The starting design is a 64-residue helical minibinder with this sequence: DSEFYKRLAREFRRLAEEKGTIDPNLERFLEALANGDSEAMVEALPGLSREYKDDYKEVVERVA

Its target is a Micromonospora protein of peptidase inhibitor family I36, or possibly one domain of it: MANYLAEHPGGAAISDNEISYQNGTFIVTLRAPTGVLATADCPSGWYCFYELPNFGYPRGRLSSCGRQNLATWQWQDRVESAHYNLGSGSVWFYYYDMKLFAVGTGNRVRSDAAPYREWPNYVDRYCP

Co-folded model of the target and the binder:
Amino acid sequence: MANYLAEHPGGAAISDNEISYQNGTFIVTLRAPTGVLATADCPSGWYCFYELPNFGYPRGRLSSCGRQNLATWQWQDRVESAHYNLGSGSVWFYYYDMKLFAVGTGNRVRSDAAPYREWPNYVDRYCP
Amino acid sequence: DSEFYKRLAREFRRLAEEKGTIDPNLERFLEALANGDSEAMVEALPGLSREYKDDYKEVVERVA
């Protein structure tokens, strides 16, 4: 916890395992729940992206519509899997203006971002 | 499509030539940039070394 907060300033710990940025806009979960292995586990109402393939933690989550710069939370160049758990819409992962891959209600999980592992630096959620 | 992408390609080539880092994968990416070909740019990304990410960031900031 303490090392992550020092390396990623602007966060407020909301438990021993979760950090909130910008008053709950972006939330990082540091460790997977006990007994959870390789499972897409994004909470309902969010989309999630993970630092390791097969939904490996740490996990970041957002719900905002529109374009977000992942560098705001130092999550640029870290995404290796994703899970979309919202009732509508989709999200594209970008390298600047280059569309790399998407998850959404039509295809909720990307278990391996290859060949674009660690390329995303922006996301853009389409909200119908 | 635009002069913006052509400027990006010129500046990125200049930087890579200064560093002596031009290779065939970078050449493919530079050609896609100069043509404004988004699909070709995305297809060429996996062939680029990680060093090019910092260089591209610098070029984008300079041209923007």
């Amino acid at each position: 916890m303490a090392n992550y907060l020092a390396e990623h300033p602007g966060g407020a710990a909301i438990s021993d395992n979760e950090i909130s940025y910008q008053n709950g806009t972006f939330i990082v979960t540091l460790r997977a729940p006990t007994g959870v292995l390789a499972t897409a586990d994004c909470p309902s109402g969010w989309y999630c992206f993970y630092e390791l393939p097969n939904f490996g933690y740490p996990r970041g989550r957002l719900s905002s519509c529109g374009r977000q710069n992942l560098a705001t939370w130092q999550w640029q160049d870290r995404v290796e899997s994703a899970h979309y758990n919202l009732g509508s819409g989709s999200v594209w992962f970008y390298y600047y203006d280059m569309k790399l891959f998407a998850v959404g209600t039509g295809n909720r999980v990307r278990s391996d971002a290859a060949p674009y592992r660690e390329w995303p630096n922006y996301v853009d959620r389409y909200c119908p | 499509d635009s002069e913006f992408y052509k400027r990006l390609a010129r500046e990125f080539r200049r930087l890579a030539e200064e560093k002596g880092t031009i290779d065939p994968n970078l050449e493919r990416f530079l050609e896609a940039l100069a043509n404004g070909d988004s699909e070709a740019m995305v297809e060429a990304l996996p062939g680029l070394s990680r060093e090019y990410k910092d260089d591209y960031k610098e070029v984008v900031e300079r041209v923007a």

Every structure and outcome here is a computed view of the interface, with nothing measured in a lab. Residues named with numbers up to 64 are the binder's, and all higher numbers are the target's.

The binder sits mainly on its third and fourth helices. From helix 3, L45 lies against the target's Y95, M98 and W119, while V42 and P46 meet Y116. From helix 4, Y56 covers Y95, Y96 and M98, and R50 and K53 form salt bridges with E118 and D77, respectively. This is our first working design, the one a trial must beat to be carried forward.

## Trial 1

F29L/L45A/K53R comes out far behind in the prediction, with no reliable placement on the target. Two replacements shrink side chains around the target's M98, and the third alters the salt-bridge partner of D77. Lost hydrophobic contact is a plausible cause, though none is isolated.

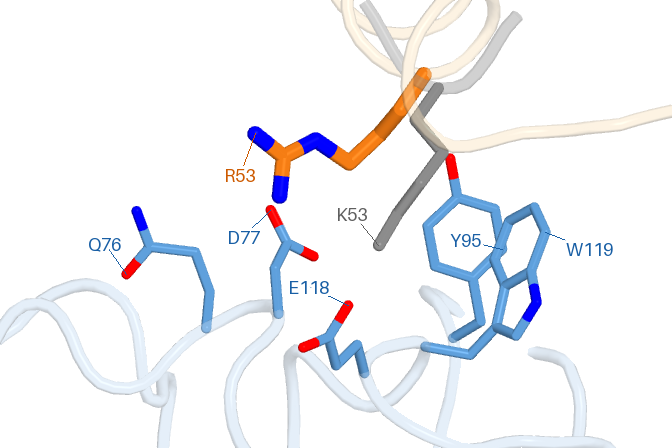
K53R laid onto the earlier pose near D77, E118 and W119, with the old side chain gray, the new one orange and target residues blue. Here and below, any dashes link polar atoms that lie close in one sampled model; a bond that most other predictions lack is treated as absent in the text.

## Trial 2

V42E/R50A is predicted to be very damaging. The pose becomes uncertain, but the old contacts suggest two costs: a charge arrives where valine lay against M98 and Y116, and alanine cannot keep the salt bridge to E118.

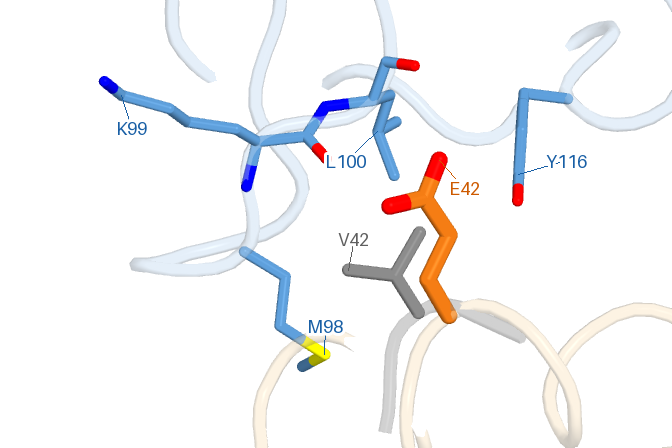
V42E overlaid on the earlier pose, near target M98 and Y116.

## Trial 3

M41L/K53M/Y56V falls far behind in the prediction, and no dependable pose emerges. M41 and Y56 both touched M98, and K53 paired with D77. Removing a charge and an aromatic ring together may leave helix 4 poorly anchored.

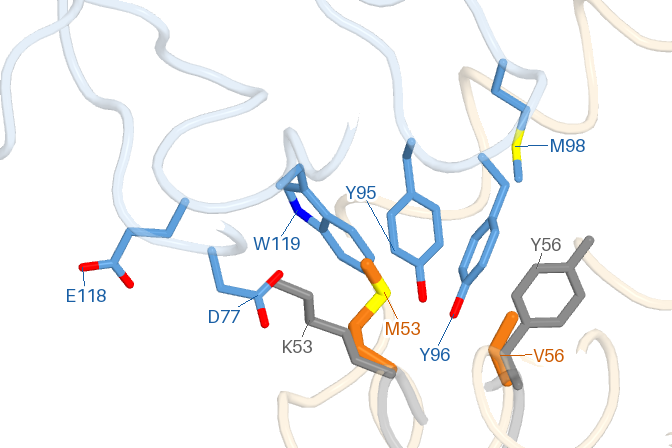
K53M/Y56V on the earlier pose, with target D77, Y95, Y96 and M98.

## Trial 4

Y5F/L48Y comes out behind in the prediction, its placement unresolved. Phenylalanine lacks the hydroxyl for the hydrogen bond from helix 1 to D97, and tyrosine may be too bulky where the binder's loop meets W119.

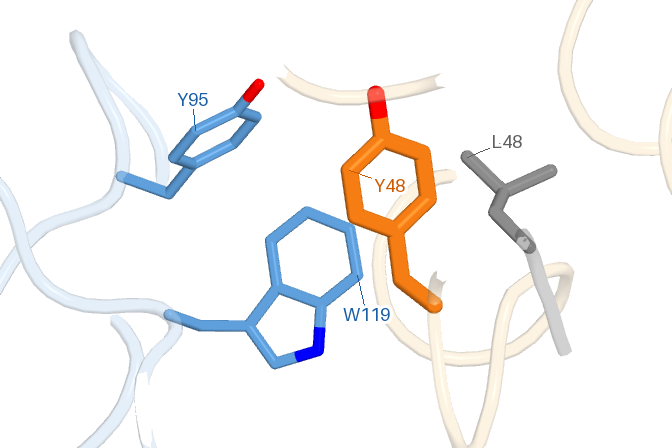
L48Y on the earlier pose, beside target Y95 and W119.

## Trial 5

Y5W/V42D/K57A is predicted to do great damage, leaving no trustworthy pose. Y5 bonded to D97, while K57 only grazed Y96. As in trial 2, an acid at 42 faces M98 and Y116, a likely mismatch that neither trial isolates.

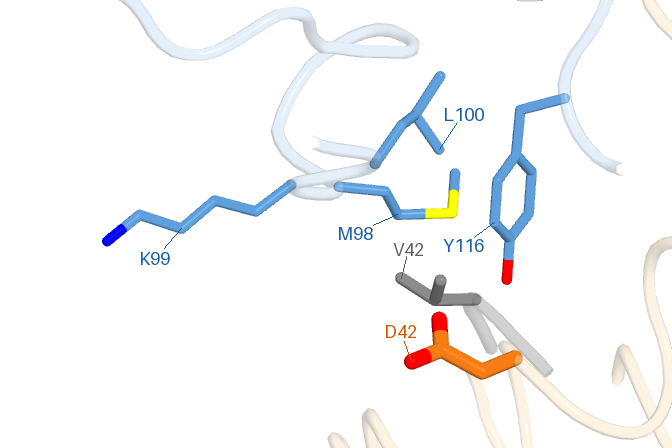
V42D superimposed on the earlier pose, near target M98 and Y116.

## Trial 6

Y56L/V60A comes out about level in the prediction and is not kept. The binder shifts, bringing L56 against W119 and A60 against Y96. The K53 salt bridge to D77 goes, but new contacts from the binder's D1 and F4 to D97 and Y96 may compensate.

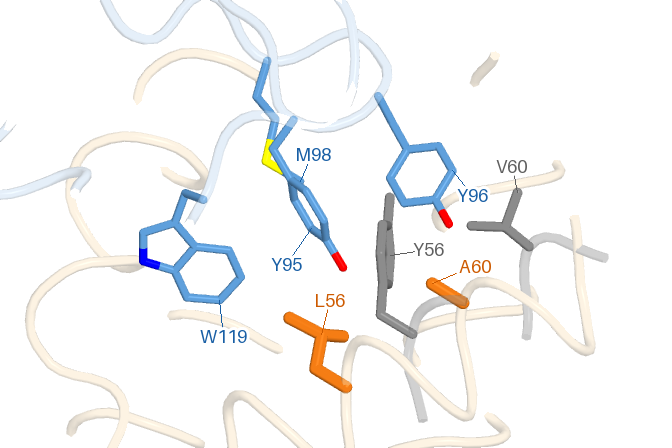
Y56L/V60A with target Y95, Y96, M98 and W119.

## Trial 7

L45F alone is predicted to be severely damaging. Leucine fitted among Y95, M98 and W119, whereas the variant finds no convincing pose. Phenylalanine is hydrophobic too, so the trouble probably lies in its larger, flatter shape.

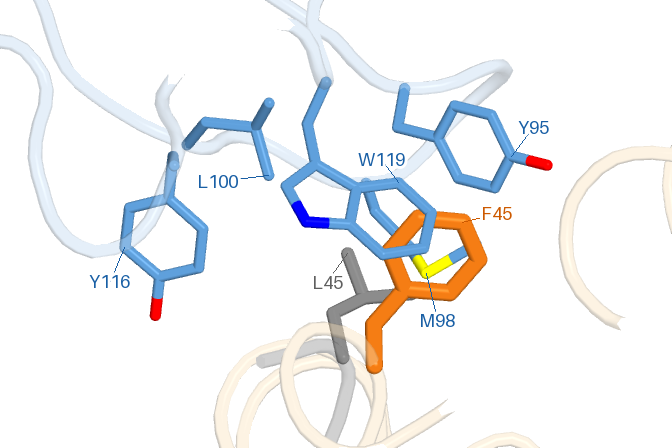
L45F on the earlier pose, among target Y95, M98 and W119.

## Trial 8

With L45W, the design comes out behind in the prediction, again without a settled pose. The loss is milder than with phenylalanine, so size alone is no explanation, but neither ring seems to suit leucine's place between Y95, M98 and W119.

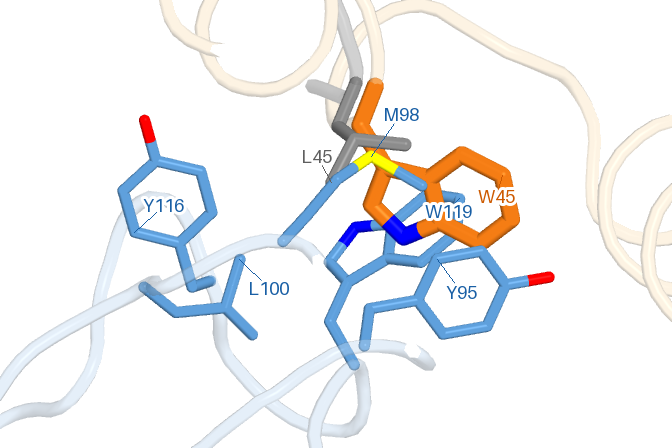
L45W on the earlier pose, among target Y95, M98 and W119.

## Trial 9

R28T/S38L/E43D is predicted to be advantageous and becomes the working design. In helix 3, L38 now brushes D97 and M98, where serine made no lasting contact. Position 43 still skims Y116, and 28, in helix 2, has no steady partner. These small differences do not clearly explain the gain.

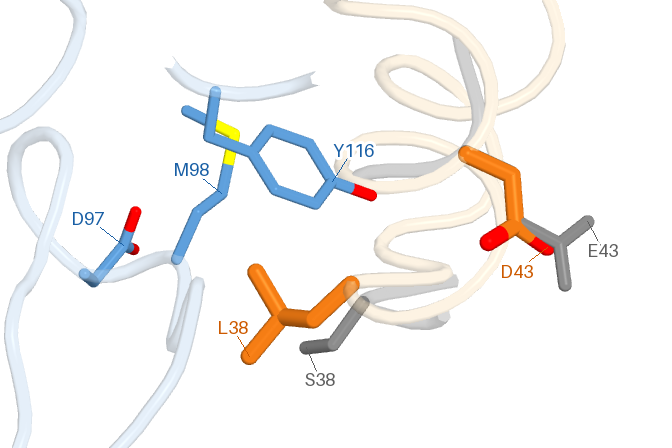
S38L/E43D with target D97, M98 and Y116.

## Trial 10

Y5F/V42T/R50K is predicted to be tolerated, leaving the working design unchanged. Threonine, shaped like valine, keeps its contacts with M98 and Y116. K50 retains the E118 salt bridge and also reaches W119 and the R117 backbone, perhaps offsetting the contacts lost between position 5 and D97 and between Y56 and M98.

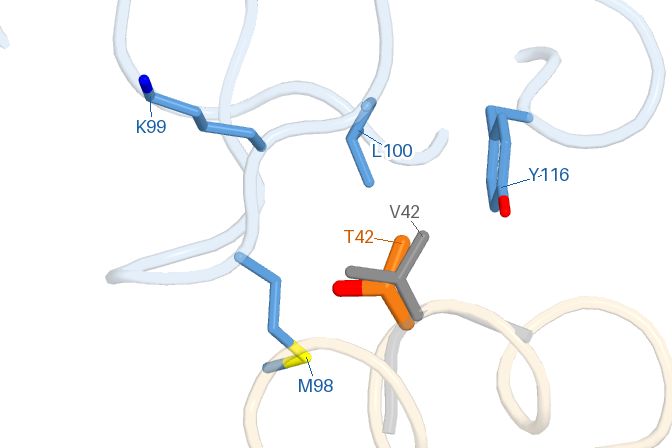
V42T beside target M98 and Y116.

## Trial 11

The prediction puts L45V/K53S/K57R far behind, with no firm placement. Valine shortens a side chain that now touches Y95, M98, Y116 and W119, and serine cannot form the D77 salt bridge. Either could matter, as could arginine near Y96.

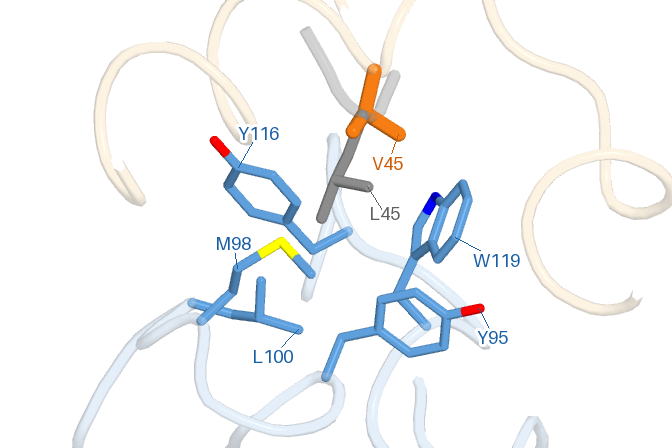
L45V overlaid on the earlier pose, with target Y95, M98, Y116 and W119.

## Trial 12

L38I/L45T is predicted to be highly damaging, and the pose is uncertain. L38 lay at the rim by D97, and L45 at the center. A short, polar threonine probably fills that center poorly, although isoleucine may contribute.

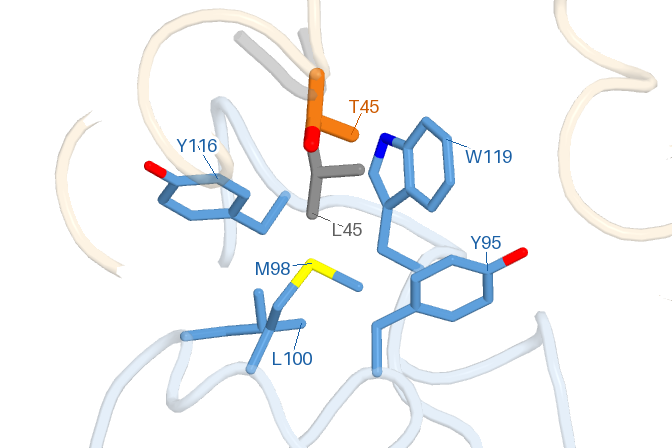
L45T on the earlier pose, with target Y95, M98, Y116 and W119.

## Trial 13

V42A/D54K comes out ahead in the prediction and is carried forward. A42 gives up packing against Y116 but keeps its backbone hydrogen bond to that residue and its contact with M98, while L38 settles against D97. K54 has no steady target contact. A smaller residue at 42 may let helix 3 seat better, though the charge reversal could also help.

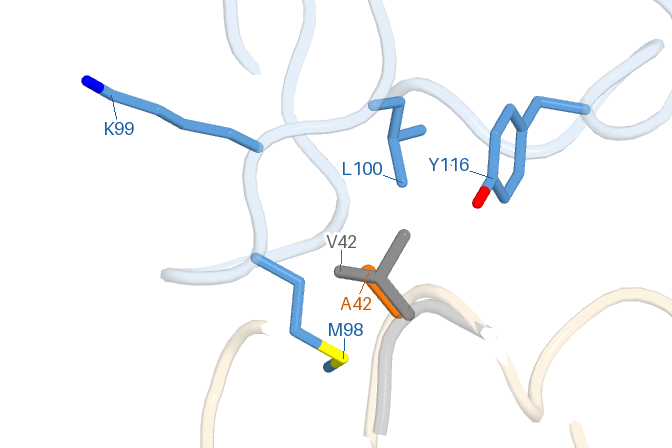
V42A beside target M98 and Y116.

## Trial 14

V60I is predicted to be damaging. Both side chains rest against Y96 from helix 4, but the binder's L45 loses contact with Y116. The extra carbon may nudge the binder enough to loosen its central fit.

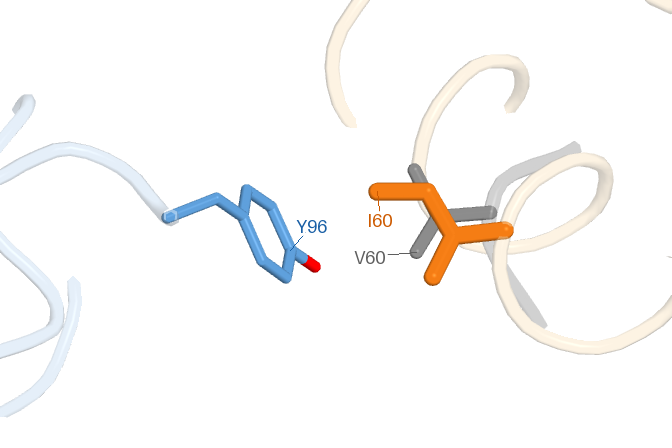
V60I next to target Y96.

## Trial 15

D43R/P46N lands far behind in the prediction and cannot be placed reliably. Proline's ring lay against P115 and Y116, with D43 at the fringe. Polar asparagine may match that loop poorly, but arginine's effect cannot be separated out.

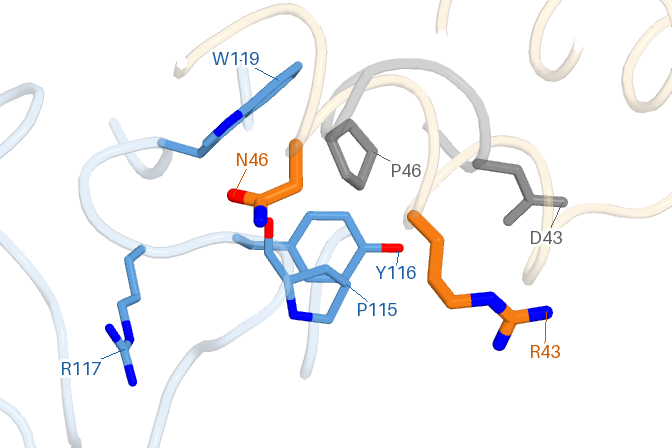
D43R/P46N with target P115, Y116 and R117.

## Trial 16

For M41I/Y56Q the predicted damage is large, and no clear pose remains. Both original residues touched M98, and Y56 also met Y95 and Y96. Branching at 41 or a polar amide at 56 could spoil this hydrophobic cover.

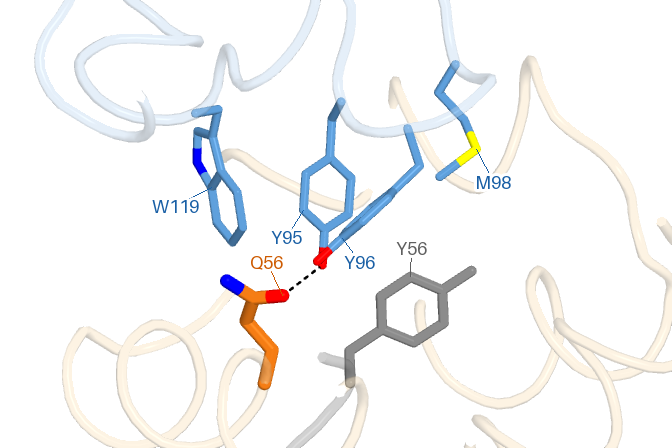
Y56Q with target Y95, Y96 and M98.

## Trial 17

L38S/A42V, restoring two starting residues, comes out far behind in the prediction. Valine regains its packing with Y116, while serine loses touch with D97. This suggests that L38, A42 or both contributed to the earlier gains.

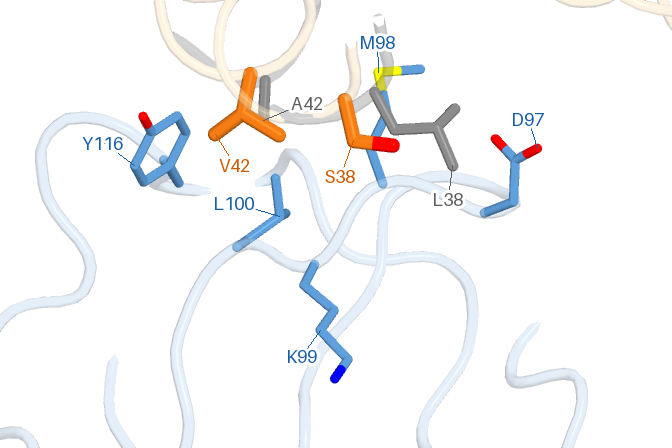
L38S/A42V with target D97, M98 and Y116.

## Trial 18

L48E is predicted to be strongly damaging. The loop residue leaves W119 and the binder shifts: Y5 loses its bond to D97, F29 leaves M98, and L38 moves to W92 and K99. A carboxylate appears to be a poor substitute for leucine against tryptophan.

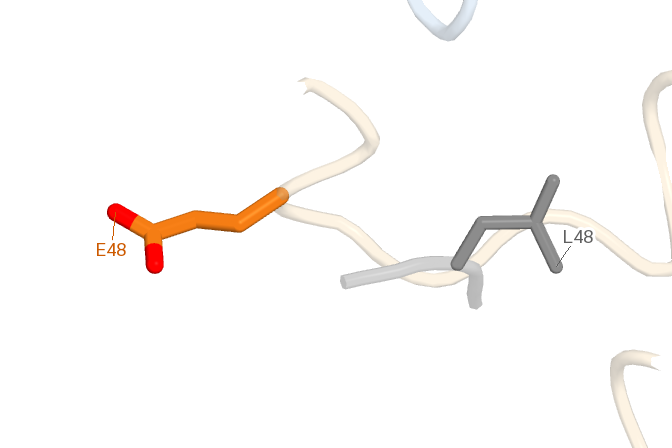
L48E, with the old binder laid onto the new pose and no target residue near enough to draw.

## Trial 19

K57D comes out far ahead in the prediction and is kept. Where lysine only grazed Y96, aspartate hydrogen-bonds to Y95 and Y96 and rests against Y95. These contacts apparently outweigh the nearby like charge of D77, along with the loss of K53's bond to the E118 backbone and Y56's contact with M98.

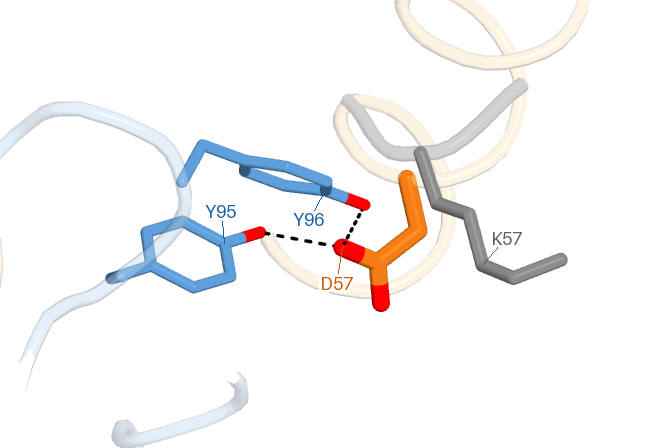
K57D with target Y95 and Y96.

## What this target wants

The best design carries R28T/S38L/V42A/E43D/D54K/K57D and comes out far ahead of the start, with a confidently predicted interface: DSEFYKRLAREFRRLAEEKGTIDPNLETFLEALANGDLEAMADALPGLSREYKKDYDEVVERVA

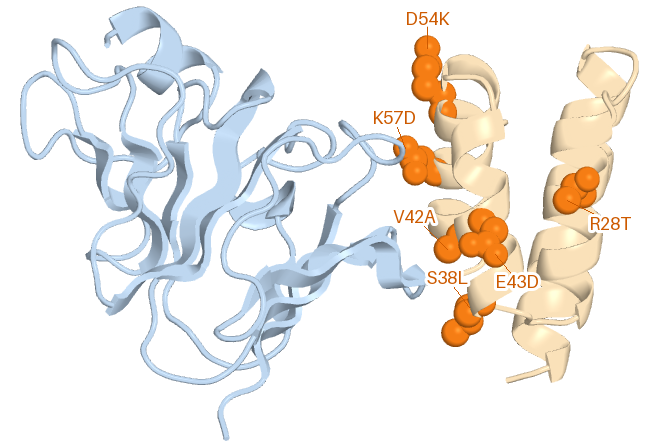
The final complex, with the target pale blue, the binder pale orange and side chains that differ from the start as orange spheres.

The predictions favor a closely fitted hydrophobic surface over the target's Y95, M98, Y116 and W119. The clearest preferences there are for leucine at binder positions 45 and 48. F29, M41, P46 and Y56 surround them, though these are only tested in combination. Nearby, the predictions favor leucine at 38 together with alanine at 42, and valine over isoleucine at 60.

Among polar contacts, the strongest evidence is for aspartate at 57, hydrogen-bonding to the target's Y95 and Y96. Positive side chains at 50 and 53 complement E118 and D77, while the hydrogen bond from Y5 looks dispensable in at least one combination.

The predictions argue against aromatic rings at 45 and glutamate at 48. Less directly, they also disfavor smaller residues at 45, acids at 42, and polar amides at 46 or 56.